The binder covers a patch of beta strands and adjoining loops on an FHA domain-containing protein from Streptosporangiales, where hydrophobic side chains lie beside arginines and acidic residues.

Target sequence: MPAGGAEEPPREPVSLIRKHPKRRPGGPRVLGVNCKNEHFNDPRAHYCAVCGISMLQLTLSPFHGPRPPLGVLLLDDGQAVPLEDDHLIGRRPERAPEVAEGRAHPLRMTDAEESISRRHVLVRLEEWRVTVVDLGSANGTAVRAPGAADFVRLPPDTPAELAPGATVRVGLSRTFRFESNRKV

The starting design, a helical minibinder of 72 residues: LPPGWFREFLARYPRMYRAFVEFLVRKFGITEEEAEKLIAKVSDEELERLMREFIPDMFRREEREFRGERRQ

Here is the predicted structure of the unmutated complex.
């Protein structure tokens, strides 16, 4: 059986492009289970997000392991950002306490109207869930659920879970889409 | 992004794969079958370039449909 300890995921080199914040090798550790093919999943998942095999037929032994990326953010300018950990979105995210303290990666977003606050919205990974938290931005953050017609404004400082396919508007015009093969 | 990331992305997300196929059909004037073969044949670098064109196109098409600018 896979275990934590000395068999933790391979250590990954620290990115040299950051202002040298420390990064945990192998990502944050969370409670999960392996499918028969040894893919690490949310303990509540009915199917493996990697191979699709059913996980309902077995008594699975949960353990703490490195969380895989939970999906991807697709930005309206063509960027794709794997969700390995929390992301702080804003016009000047590098200066935010969350980034300075190594708790979130910066993701800079700007627009010509300067409608995006310096510290605007946090994309937070809580165990296996992806949430967004508007940080009291001047022009707000809104979410359009998959298949919905309209954006719904988020109350400030209030976490909202994102479903795969949701679109988030940051300020007045910029957007990103959350995509994931993991079921909620 | 690691090499091959977009190829794995498309394999994991059928909705995105179909949307990308439709984009290639429009871009190159080819059939869906030809687009699928193209995806399999192009290098990871060429795929990344095409994906970077596709993503903004997807947003533009979606915005037209969802913002109400195009409603009756």

The binder's first helix rests on target Val72, Ala80 and Pro82, its second reaches target Glu179, and its fourth runs past target Leu74 toward Arg177 and Arg144. All structures and outcomes here are computed predictions, with no laboratory measurement behind them.

## Variant 1: positions 1 and 55

Leu1Gln/Ile55Val is predicted to be harmful, and the starting design remains the running best. Binder Leu1 lies against target Pro82, and binder Ile55 against target Leu74 and Gly78. Both mutations remove hydrophobic surface, a plausible cost, but the variant cannot be placed reliably and neither mutation can be singled out.

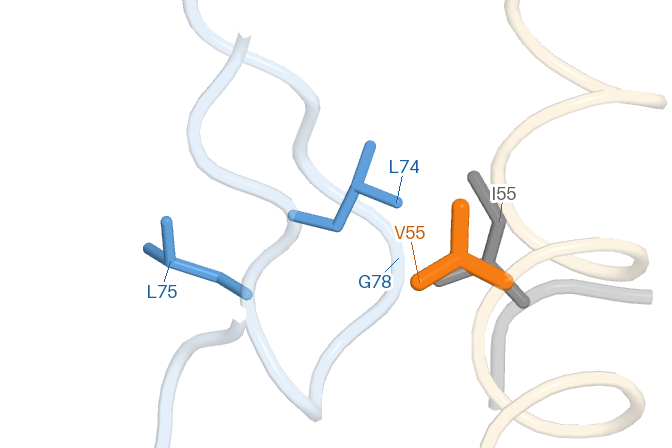
Ile55Val beside target Leu74, Leu75 and Gly78, with the old side chain gray, the new one orange and target residues blue. Each close-up shows one of several predicted models, with close polar atoms joined by dashes; the text follows the consensus of the predictions, so the two can differ.

## Variant 2: position 31

Thr31Ser has a positive predicted effect and joins the running best. This binder loop residue loses a methyl group and keeps its hydroxyl. Neither form touches the target consistently, so contacts do not explain the gain.

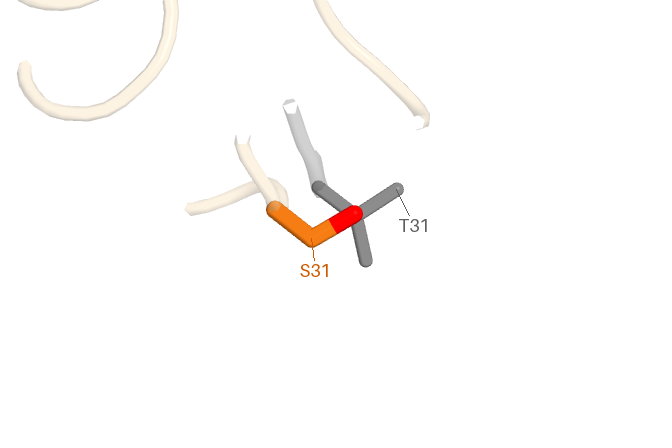
Thr31Ser, with no target residue near enough to draw.

## Variant 3: positions 1 and 70

Leu1Met/Arg70Asp is predicted to be harmless but brings no gain, and is not kept. Methionine covers target Pro82 as leucine does, suggesting that either hydrophobic side chain serves. Binder Arg70 only grazes target Asp150, so little contact is lost there.

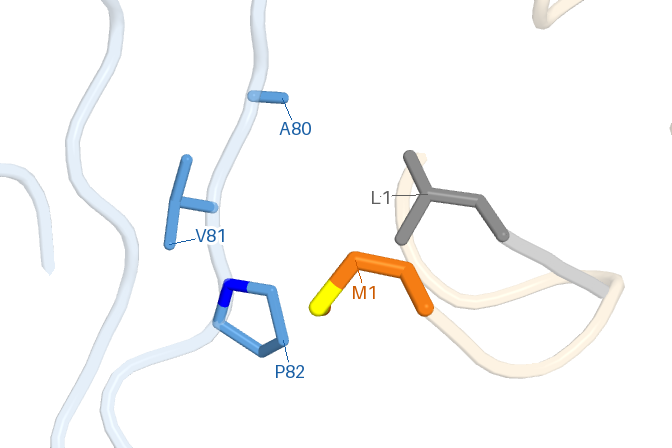
Leu1Met beside target Ala80, Val81 and Pro82.

## Variant 4: position 62

The predicted effect of Glu62Ser is strongly negative, and it is dropped. Binder Glu62, on the fourth helix, forms salt bridges with target Arg144 and Arg177. Short, neutral serine cannot replace that charge pairing, which probably explains why no dependable binding arrangement emerges.

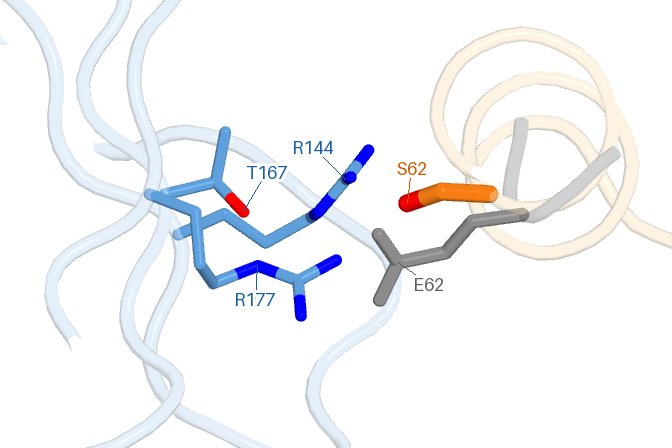
Glu62Ser, overlaid on the earlier design's pose, with target Arg144, Thr167 and Arg177.

## Variant 5: positions 16 and 52

Met16Phe/Arg52Gln is predicted to be helpful, and both mutations are carried forward. On the binder's second helix, phenylalanine keeps methionine's contact with target Glu179 and also reaches Leu74. On the fourth, arginine brushes target Gly78 and Gln79, whereas glutamine brushes only Gly78. The added hydrophobic contact may contribute, though this pair does not separate the two effects.

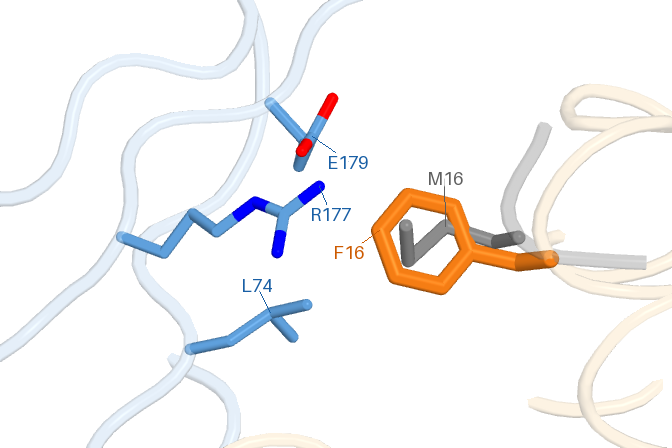
Met16Phe with target Leu74, Arg177 and Glu179.

## Variant 6: positions 52 and 71

For Gln52Arg/Arg71Pro the predicted effect is strongly negative, so the running best stands. Binder position 52 still skims target Gly78, and position 71 has no stable contact in either form. Elsewhere, some contacts appear while binder Trp5, Phe6 and Pro56 lose target Val72, Ala80 and Asp77, respectively. The mutated sites offer no clear reason for this shift.

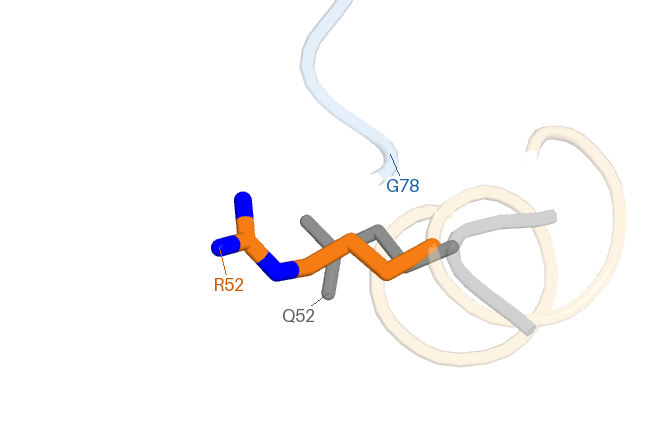
Gln52Arg near target Gly78.

## Variant 7: positions 6 and 66

Phe6Gln/Phe66Ile is predicted to be very harmful and is set aside. Binder Phe6 sits on target Ala80, which glutamine fails to hold. Binder Phe66 lies against target Arg144 and Ala149, which isoleucine scarcely reaches. Despite new hydrogen bonds elsewhere, the salt bridge from binder Arg15 to target Glu179 also disappears. Either ring, or both, may help seat the binder.

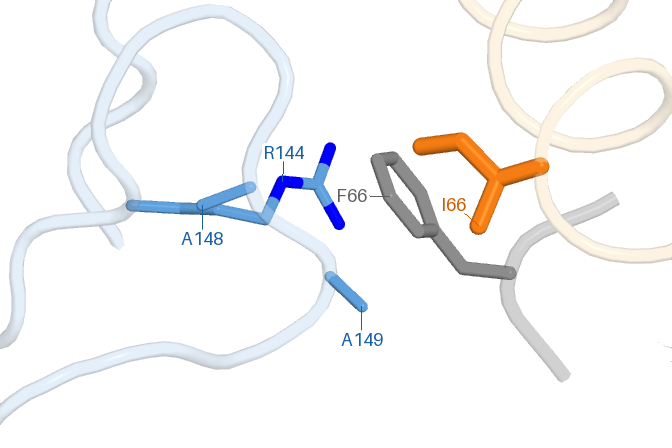
Phe66Ile with target Arg144, Ala148 and Ala149.

## Variant 8: positions 6 and 66

Phe6Trp/Phe66Tyr has a negative predicted effect and is not retained. Tryptophan maintains the contact with target Ala80, while tyrosine keeps target Arg144 but loses Ala149. Binder Arg15 and Phe16 give up their interactions with target Glu179. The penalty is milder than in variant 7, suggesting that aromatic character matters, along with exact shape.

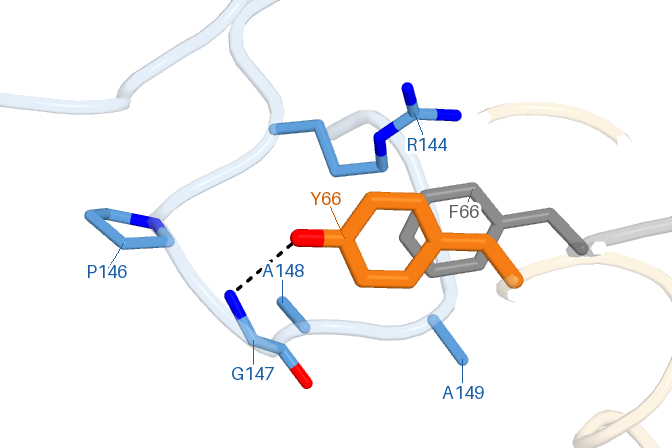
Phe66Tyr beside target Arg144 and the stretch from Pro146 to Ala149.

## Variant 9: position 16

Phe16Met is predicted to be very harmful, so the running best keeps phenylalanine. The reversal removes the ring that lies against target Leu74 and Glu179, and the binder's placement becomes uncertain. In this background, the ring appears to supply support that flexible methionine does not.

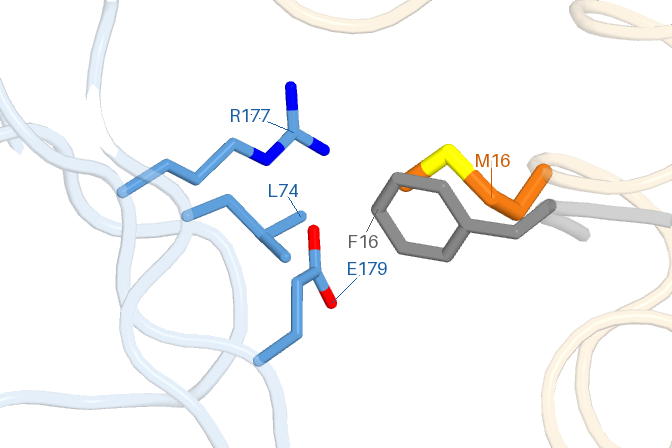
Phe16Met with target Leu74, Arg177 and Glu179.

## Variant 10: position 6

With Phe6Asp, the predicted effect is strongly negative, and the mutation is discarded. The ring covering target Ala80 gives way to a small charged group, and no trustworthy pose results. Aspartate is costly to bury and a poor helix former, either of which could unsettle the binder's first helix.

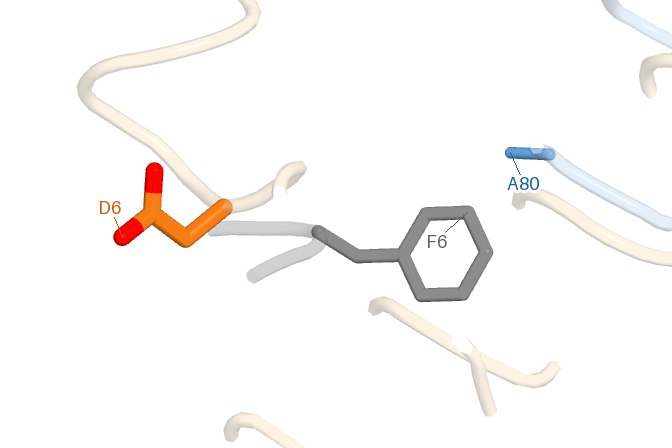
Phe6Asp next to target Ala80.

## Variant 11: position 56

Pro56Arg is predicted to be harmless, roughly matching the running best without replacing it. Proline, in the binder's fourth helix, contacts target Asp77 and Gly78. Arginine stays against Asp77 and hydrogen-bonds to its backbone, while binder Gln52 settles onto target Gly78. The gains and losses seem to balance.

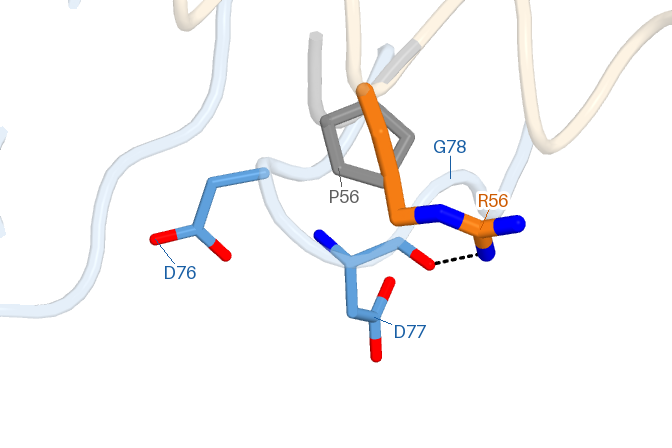
Pro56Arg beside target Asp76, Asp77 and Gly78.

## Variant 12: position 13

Tyr13Thr has a strongly negative predicted effect and goes no further. From a binder loop, Tyr13 lies across target Glu179, Ser180 and Asn181 and hydrogen-bonds to the Asn181 backbone. Threonine offers only a hydrogen bond to the backbone of target Ser180, apparently too little to replace the broad ring.

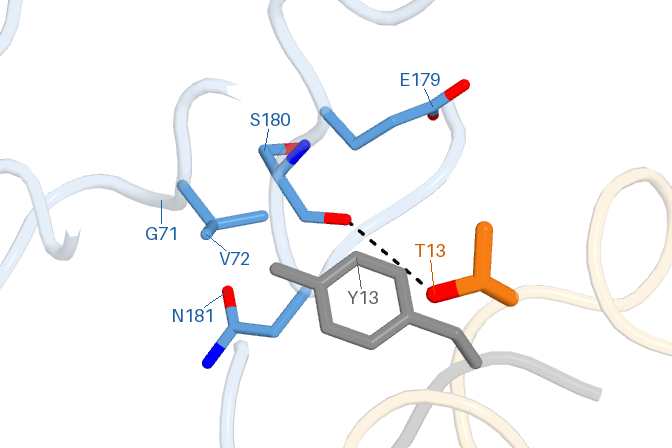
Tyr13Thr with target Gly71, Val72 and Glu179 through Asn181.

## Variant 13: position 12

Arg12Ser is predicted to be harmful, and arginine stays. This residue on the binder's first helix only brushes target Val50 and Asn181, and serine still brushes Asn181. Farther away, binder Met58 gains target Arg177 and binder Pro56 loses target Asp77. These small changes leave the cause unclear.

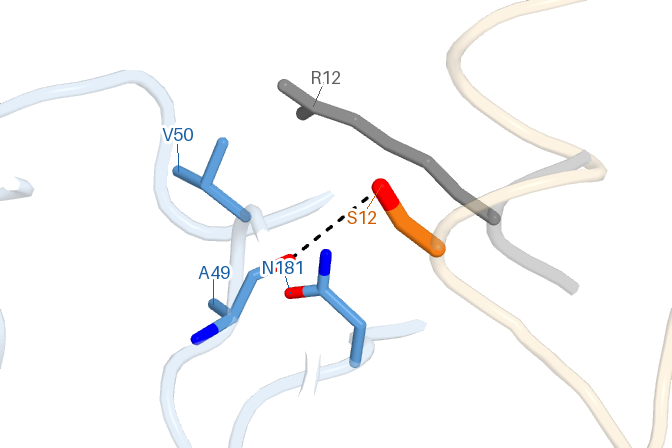
Arg12Ser near target Ala49, Val50 and Asn181.

## Variant 14: position 13

The predicted effect of Tyr13Met is strongly negative, leaving the running best unchanged. Methionine still covers target Glu179 through Asn181 but lacks the backbone hydrogen bond, and binder Phe6, Arg15 and Pro56 each lose an interaction. Taken with threonine, this suggests that the site favors tyrosine's combination of a rigid ring and a polar tip.

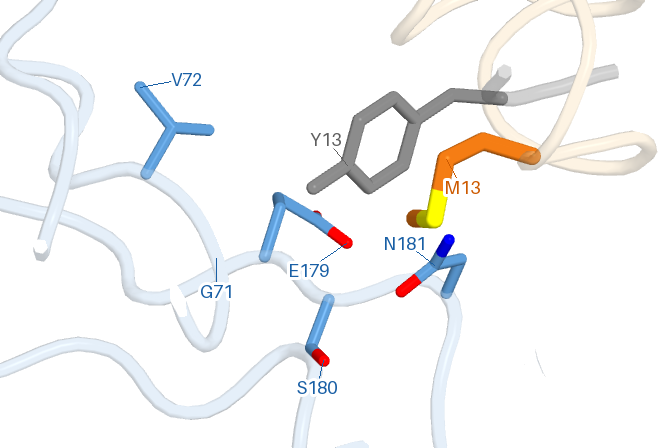
Tyr13Met with target Gly71, Val72 and Glu179 through Asn181.

## Variant 15: positions 16 and 56

Phe16Met/Pro56Arg is predicted to be very helpful and becomes the running best. Methionine only skims target Leu74 and Glu179, where phenylalanine sits closely, and arginine again hydrogen-bonds to the backbone of target Asp77. Binder Gln52 gains target Gly78 and binder Phe59 gains target Thr175, while binder Glu63 loses its salt bridge to target Arg144.

Separately, on the same background, these mutations are predicted to be very harmful and harmless, so the benefit belongs to the combination. Perhaps the arginine anchors a position that the smaller methionine accommodates better, but the contacts do not establish this.

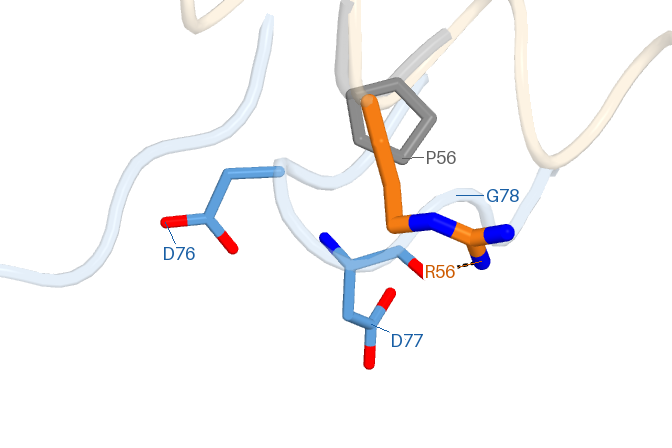
Pro56Arg with target Asp76, Asp77 and Gly78.

## The resulting design

The best design overall is variant 15, which differs from the start by Thr31Ser/Arg52Gln/Pro56Arg. The net predicted effect is strongly positive, and the interface is modelled with confidence.

Final sequence: LPPGWFREFLARYPRMYRAFVEFLVRKFGISEEEAEKLIAKVSDEELERLMQEFIRDMFRREEREFRGERRQ

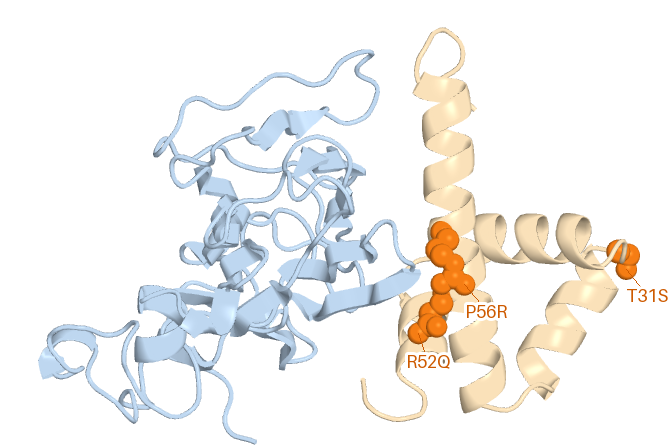
The final complex, with the target pale blue, the binder pale orange and side chains that differ from the start as orange spheres.

## What this target wants

The predictions favor hydrophobic cover for target Val72, Ala80 and Pro82, supplied by binder Leu1, Trp5, Phe6 and Phe9, and for target Leu74, supplied by binder Ile55, Met58 and Phe59. Around these, they favor tyrosine at binder position 13 along target Glu179 through Asn181, glutamate at binder position 62 pairing with target Arg144 and Arg177, and probably phenylalanine at binder position 66, which is mutated only in pairs.

Arginine at binder position 56, reaching the backbone of target Asp77, is favored together with binder Met16, so those positions are best judged jointly. The predictions disfavor removing the charge of binder Glu62, putting aspartate in place of its Phe6, shortening its Arg12 to serine, or trading its Tyr13 for a nonaromatic side chain.